# Antibody variants against the bacterial growth inhibitor PemK

PemK sequence: MASFEQGDVVRVPFPYTNRPTRQARPALVVSKDNAEEGFGLLWVVMITSAENRGWPDDVLIADLAGTGLPVASVIRPAKIATLEVADVSRLGRVPENVRKAVIQAIEKRLS

Starting Fv (heavy chain H: and light chain L:, each numbered sequentially): VH: EVTLKESGPALVKPTQTLTLTCTFSGFSLSTSGIGVGWIRQPPGKALEWLANILYNDTKSYNPSLKNRLTISKDTSKNQVVLTMTNMDPVDTATYYCARVVKLAIDVWGQGTMVTVSS VL: DIQMTQSPSSLSASVGDRVTITCLASEDFYDLVAWYQQKPGKAPKLLIYATDKLQSGVPSRFSGSGSGTDYTLTISSLQPEDFATYYCQQSDVFDLTFGGGTKVEIK

Structure prediction before any mutation:
Amino acid sequence: MASFEQGDVVRVPFPYTNRPTRQARPALVVSKDNAEEGFGLLWVVMITSAENRGWPDDVLIADLAGTGLPVASVIRPAKIATLEVADVSRLGRVPENVRKAVIQAIEKRLS
Amino acid sequence: EVTLKESGPALVKPTQTLTLTCTFSGFSLSTSGIGVGWIRQPPGKALEWLANILYNDTKSYNPSLKNRLTISKDTSKNQVVLTMTNMDPVDTATYYCARVVKLAIDVWGQGTMVTVSS
Amino acid sequence: DIQMTQSPSSLSASVGDRVTITCLASEDFYDLVAWYQQKPGKAPKLLIYATDKLQSGVPSRFSGSGSGTDYTLTISSLQPEDFATYYCQQSDVFDLTFGGGTKVEIK
């Protein structure tokens, strides 16, 4: 069953606002269960290399074990997107402390 | 000492399938963060990336060629295999396998020249 | 796809000159740039990884810099052995893209 959990690291086609092309990108699933709540949709936040850090609320992923990422990375809560579940493949998961930090940063922006 | 060596046919006819094998030593493709990739270079032209396979079996392909490429690994044999279908004379190039670490290519094989002609 | 625009395509310079090669790349994700040197008949050799980190065994006259879309390789004092073609390479997570190359000729 193609289900994803909050905290999953995924490979996604990421649409740019100024381009019709999609390029594969890593992202973090931040929505909860997609089967009933999401109608086949996921909310994701973008992941980029730690060398690109510097945005407010970036969350560092220094320990790559279990994540499927190739280098030290940051999760960027300010770059959130909605994607179809069918377009997503699983790479791994982040540690609980990282997942919680990202969710907290998102909640802060919504309240 | 890390080495990679390409093997396969030097001559391929148009429409045939090219199969290249990369045999490497001095590292394991099961090590976290390690990958092996394939790059080609037509005579006198620029480098062109073809495909990568990572330790966790994540595969990536050049989007312009992905319908023609298949990459696989056999970690127990220290081998990575690239298959490229429907070869054409424009695919004549030197083909390299290489180790990918931290999104860069730190060790290259010597390359193997593949000529596609009738 | 990421497009890498490398300039110039060729240049001539004297020993001791400062040489600068530029690549324009996508700014959005995993913009880690590597630089390679390739001499005729040889496989490329990694010079710079992660935009500005010098590979082991590479002379300190080579340096990299840049961010976002603009990346630069600098040779602070060109030596006779630096005659070669140089390539930039960007990684977009799992996909790699090379620039078109810059041939450096020594007068």

All structures and binding effects here are computed estimates that await experimental confirmation.

## Mutant 1: L:Y30D

Per the model, binding moves downward after L:Y30D. This CDR-L1 change trades an aromatic ring for a short acid. Neither version docks reliably, so contacts cannot explain the result. The starting design remains the parent, on which the next change is made.

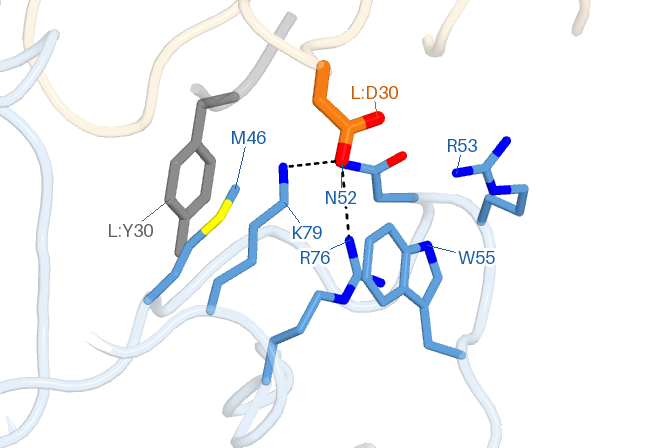
L:Y30D near target Asn52, Arg76 and Lys79 (blue), with the old side chain gray, the new one orange and the old binder laid onto the new pose. Only one of the repeated predictions is pictured each time, with dashes for its possible hydrogen bonds; only those that persist from model to model count as bonds in the text.

## Mutant 2: L:D92N

If L:D92N is applied, binding is predicted to go up. The complex gains a defined pose in which L:Asn92, in CDR-L3, hydrogen-bonds to the backbone of target Ala24. An amide can donate a hydrogen bond where a carboxylate cannot, which may explain the preference. This mutant becomes the parent.

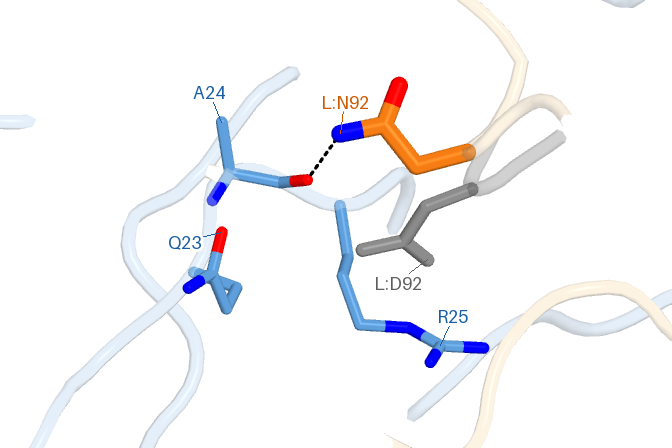
L:D92N beside target Gln23, Ala24 and Arg25.

## Mutant 3: L:D95L

The likely effect of L:D95L is much weaker predicted binding. L:Asp95 in CDR-L3 only grazes target Arg11, yet leucine leaves the antibody without a reliable placement. So light a contact hardly explains the loss, though a hydrophobic group may suit this polar neighborhood poorly.

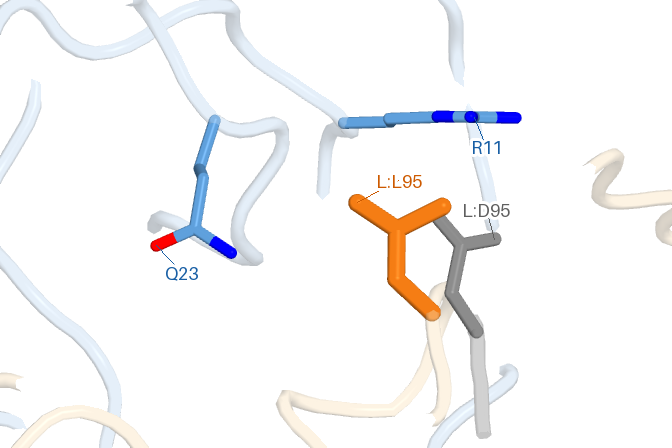
L:D95L beside target Arg11 and Gln23.

## Mutant 4: H:K102W

For H:K102W, the prediction is sharply reduced binding. In the parent, H:Lys102 of CDR-H3 rests against target Val71; with tryptophan, docking becomes uncertain. A bulky, rigid ring may not fit where a flexible, charged chain does.

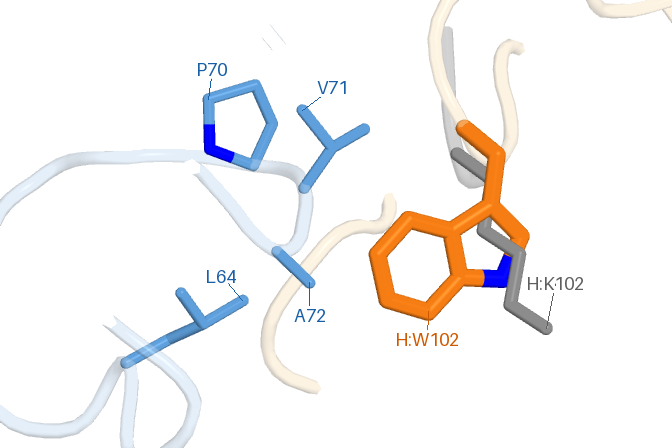
H:K102W near target Leu64, Pro70 and Val71.

## Mutant 5: L:Y30N + L:F94Y

The computed binding change for L:Y30N + L:F94Y is a large decrease. The parent's L:Tyr30 lies against target Pro26, Thr48, Ser49 and Val71 and hydrogen-bonds to Ser73. L:Phe94, in CDR-L3, meets target Arg11, Arg25, Pro26 and Leu91. Shrinking one side chain and adding a hydroxyl to the other leaves no dependable pose, and either change could be responsible.

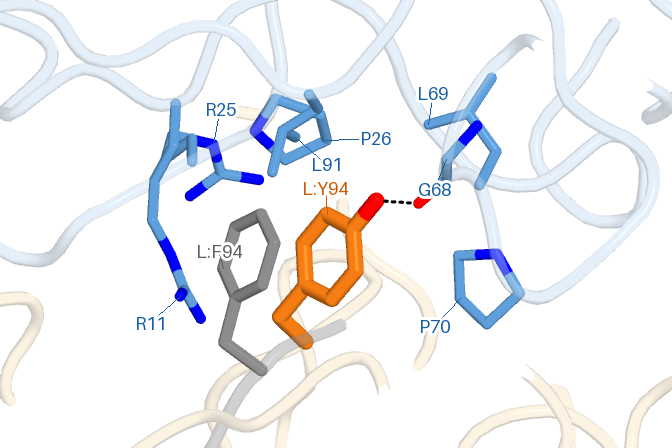
L:F94Y among target Arg11, Arg25, Pro26 and Leu91.

## Mutant 6: L:D95S

Against the parent, L:D95S roughly ties on predicted affinity and is not kept. Serine gives up the faint contact with target Arg11 and finds no lasting replacement. Read alongside the leucine mutant, this suggests that being small and polar matters more here than being charged.

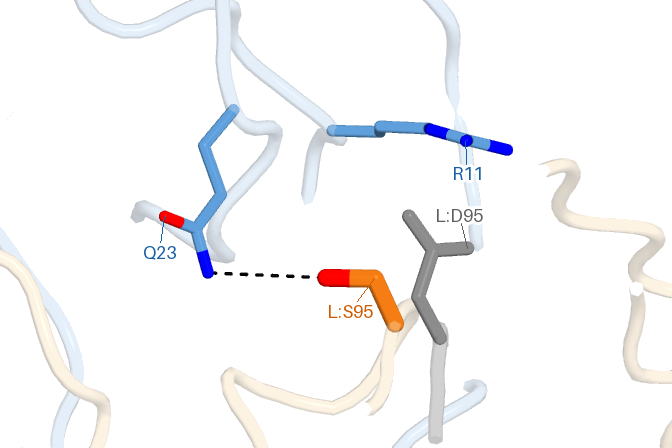
L:D95S beside target Arg11 and Gln23.

## Mutant 7: L:F29Y

Modelled binding moves neither clearly up nor down after L:F29Y. In CDR-L1, L:Phe29 brushes target Arg25, Thr48 and Asn52, whereas tyrosine settles against Phe14, Arg25, Met46 and Thr48. Fuller contact does not by itself make a better design, and the parent stays.

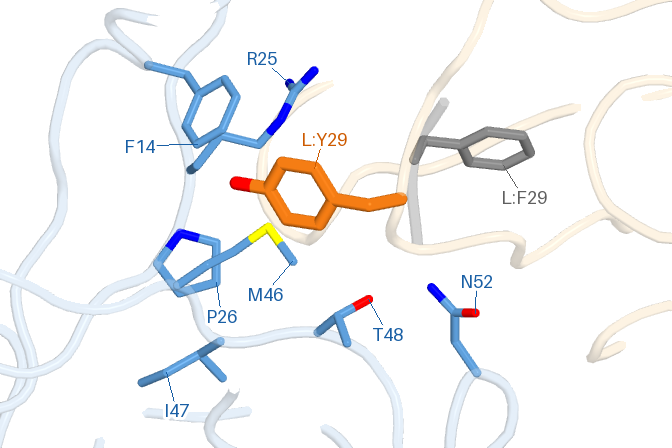
L:F29Y near target Phe14, Arg25, Met46 and Thr48.

## Mutant 8: H:K102P

With H:K102P applied, binding is expected to drop steeply. The lysine that leans on target Val71 is gone, and no clear pose emerges. Proline restricts the backbone and may distort CDR-H3; like tryptophan, it also removes flexibility and charge.

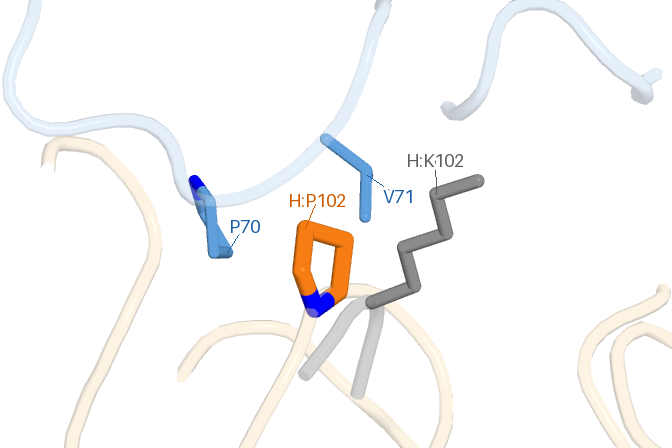
H:K102P laid onto the earlier design's pose, near target Pro70 and Val71.

## Mutant 9: L:N92K

The expected effect of L:N92K is weaker binding. Lysine replaces the amide that bonds to the backbone of target Ala24, and docking becomes unreliable. Since both aspartate and lysine fare worse than asparagine, the site appears to prefer a short, neutral hydrogen-bonding group.

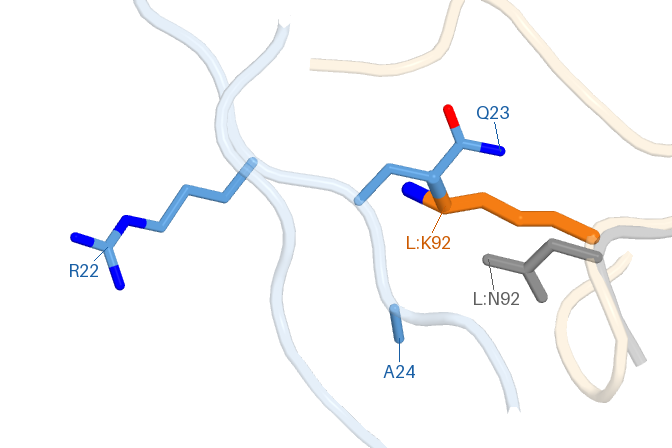
L:N92K beside target Arg22, Gln23 and Ala24.

## Mutant 10: L:D31S + L:D95S

The prediction for L:D31S + L:D95S is greatly reduced binding. In the parent, L:Asp31 of CDR-L1 hydrogen-bonds to target Asn52, while L:Asp95 skims target Arg11. The double mutant cannot be placed with confidence. Because L:D95S alone is about neutral, the loss probably comes from L:D31S or from the combination.

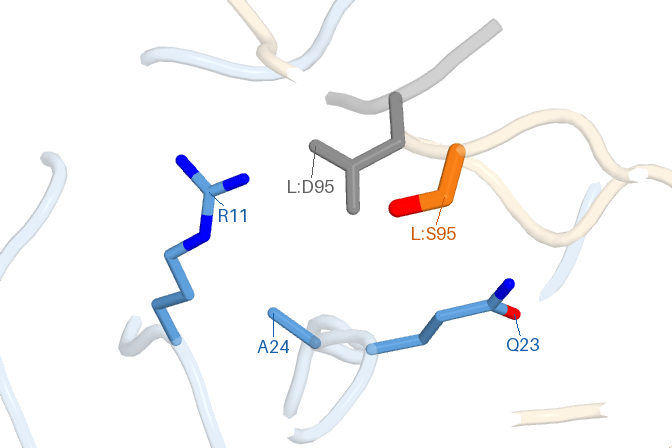
L:D95S near target Arg11, Gln23 and Ala24.

## Mutant 11: L:Y30G

For L:Y30G, computed binding shows a large decrease. Glycine removes the ring that sits against target Pro26, Thr48, Ser49 and Val71, and the pose is no longer defined. A looser loop may also disfavor the hydrogen bond from this position's backbone to target Ser49.

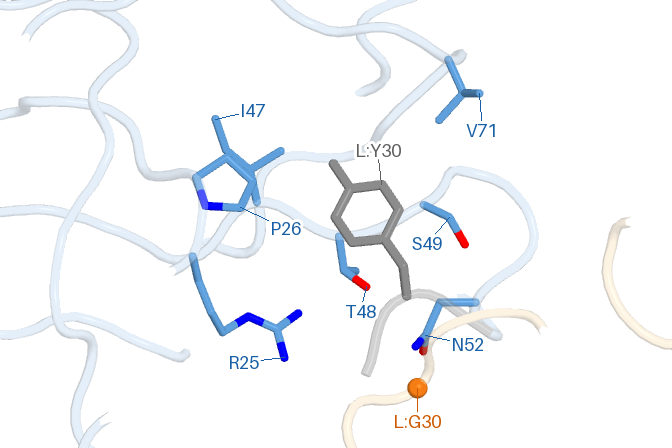
L:Y30G laid onto the earlier design's pose, near target Pro26, Thr48, Ser49 and Val71.

## Mutant 12: H:L54F + H:Y55F

Against the parent, H:L54F + H:Y55F wins on predicted affinity by a wide margin. Both positions lie in CDR-H2. Previously, H:Leu54 makes no consistent contact and H:Tyr55 just reaches target Gly68 and Leu69. Now both phenylalanines press on target Pro70, and H:Phe55 also meets Leu64. Nonpolar rings plausibly suit this hydrophobic loop, though neither change can be credited alone.

The pose also shifts. H:Asn56 and H:Thr58 gain hydrogen bonds to the backbone of target Leu69 and Gly68, respectively, and H:Lys102 moves from target Val71 to Glu51. H:Leu103 leaves target Pro70, and L:Tyr30 leaves target Pro26. Both changes carry forward.

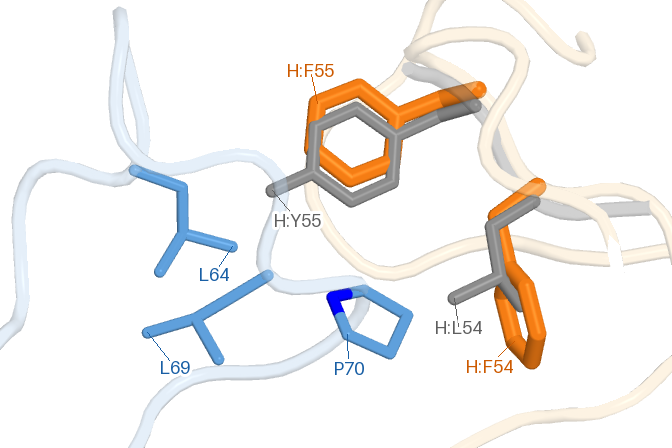
H:L54F + H:Y55F near target Leu64, Leu69 and Pro70, with the old binder laid onto the new pose.

## Mutant 13: L:V93T

According to the model, binding declines after L:V93T. Both side chains at this CDR-L3 position contact target Pro26 and Pro70, but threonine substitutes a hydroxyl for a methyl, probably a poorer match for proline rings. Nearby, L:Asp95 loses a hydrogen bond to the backbone of target Ala24.

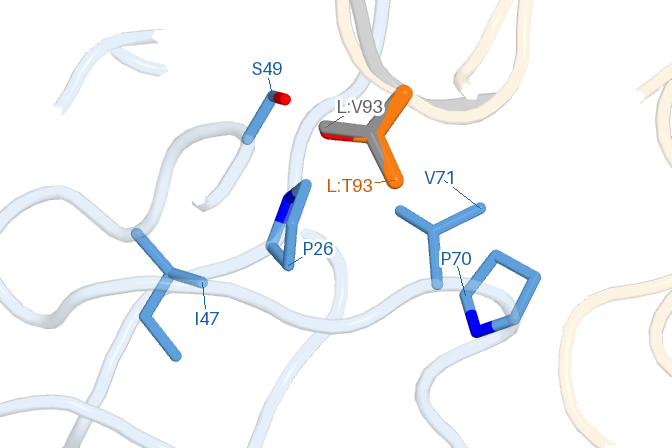
L:V93T near target Pro26 and Pro70.

## Mutant 14: H:F54W + L:F94Q

If H:F54W + L:F94Q is applied, predicted binding falls sharply. In the parent, both phenylalanines touch target Pro70, and L:Phe94 also meets Arg11, Arg25, Pro26 and Leu91. The mutant has no trustworthy pose. Crowding by tryptophan, loss of a ring to polar glutamine, or both could be the cause.

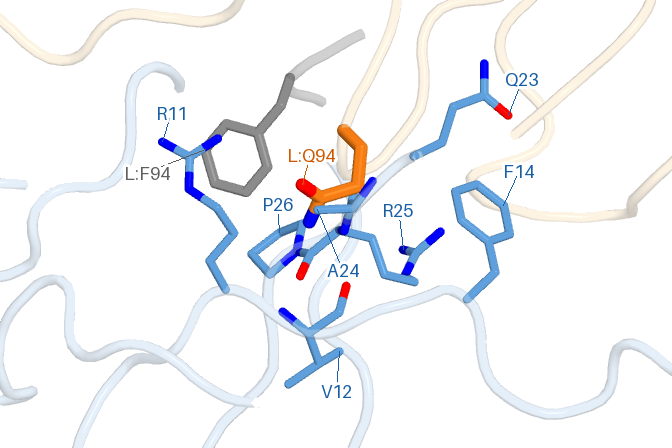
L:F94Q laid onto the earlier design's pose, near target Arg11, Arg25 and Pro26.

## Mutant 15: L:Y30D

On the current parent, the predicted effect of L:Y30D is stronger binding. L:Tyr30 lies against target Tyr16 and Lys79. Aspartate keeps this position's backbone hydrogen bonds to target Thr48 and Asn52 and adds salt bridges to Arg25, Arg76 and Lys79. L:Phe94 also gains contact with target Ala24.

Charge pairing appears to outweigh the contacts lost from L:Asp1, L:Ile2 and L:Phe29 to target Thr21, Gln23 and Arg25, respectively. The same change is unfavorable in the starting design, perhaps because the acid helps only once the antibody is held facing this basic cluster. This mutant becomes the parent.

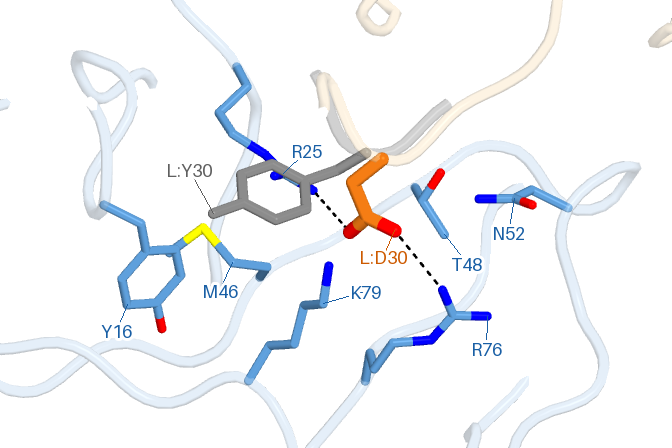
L:Y30D among target Arg25, Arg76 and Lys79.

## Mutant 16: L:F94I

For L:F94I, the predicted verdict is much reduced binding. Isoleucine still contacts target Arg11, Arg25 and Pro26 but misses Ala24, Pro70 and Leu91, suggesting that hydrophobicity cannot replace the ring's reach. H:Phe55, H:Lys59 and H:Pro63 also lose contacts. New salt bridges, from L:Asp31 to target Arg25 and L:Asp95 to target Arg11, do not compensate.

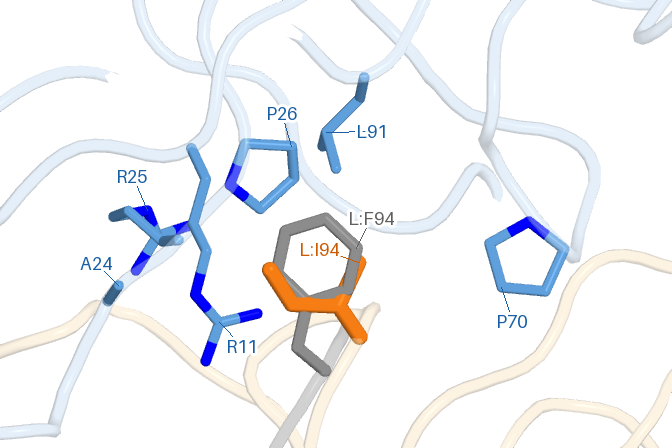
L:F94I among target Arg11, Pro26, Pro70 and Leu91.

## What PemK wants from a binder

The best design is mutant 15, carrying H:L54F + H:Y55F + L:Y30D + L:D92N. It has a confidently modelled interface and far better predicted binding than the start.

Final sequence: VH: EVTLKESGPALVKPTQTLTLTCTFSGFSLSTSGIGVGWIRQPPGKALEWLANIFFNDTKSYNPSLKNRLTISKDTSKNQVVLTMTNMDPVDTATYYCARVVKLAIDVWGQGTMVTVSS VL: DIQMTQSPSSLSASVGDRVTITCLASEDFDDLVAWYQQKPGKAPKLLIYATDKLQSGVPSRFSGSGSGTDYTLTISSLQPEDFATYYCQQSNVFDLTFGGGTKVEIK

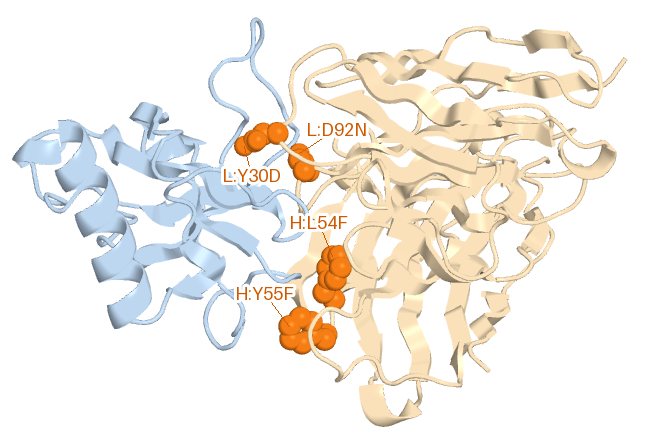
The final complex, with PemK pale blue, the binder pale orange and side chains that differ from the start as orange spheres.

The predictions favor nonpolar side chains around target Pro26 and Pro70: the pair H:Phe54 and H:Phe55, valine at L:93 and a broad phenyl ring at L:94. Alongside these, they favor a neutral amide at L:92 for the backbone of target Ala24 and, in this pose, an acid at L:30 facing target Arg25, Arg76 and Lys79. They also support keeping H:Lys102, which forms a salt bridge with target Glu51 in the final model, and probably L:Asp31, which there hydrogen-bonds to target Thr48 and Ser49.

In the backgrounds tested, the predictions disfavor tryptophan or proline at H:102, glycine at L:30, either charge at L:92, threonine at L:93, isoleucine at L:94 and leucine at L:95. These preferences can depend on the rest of the interface, so a rejected change deserves another look when the pose shifts.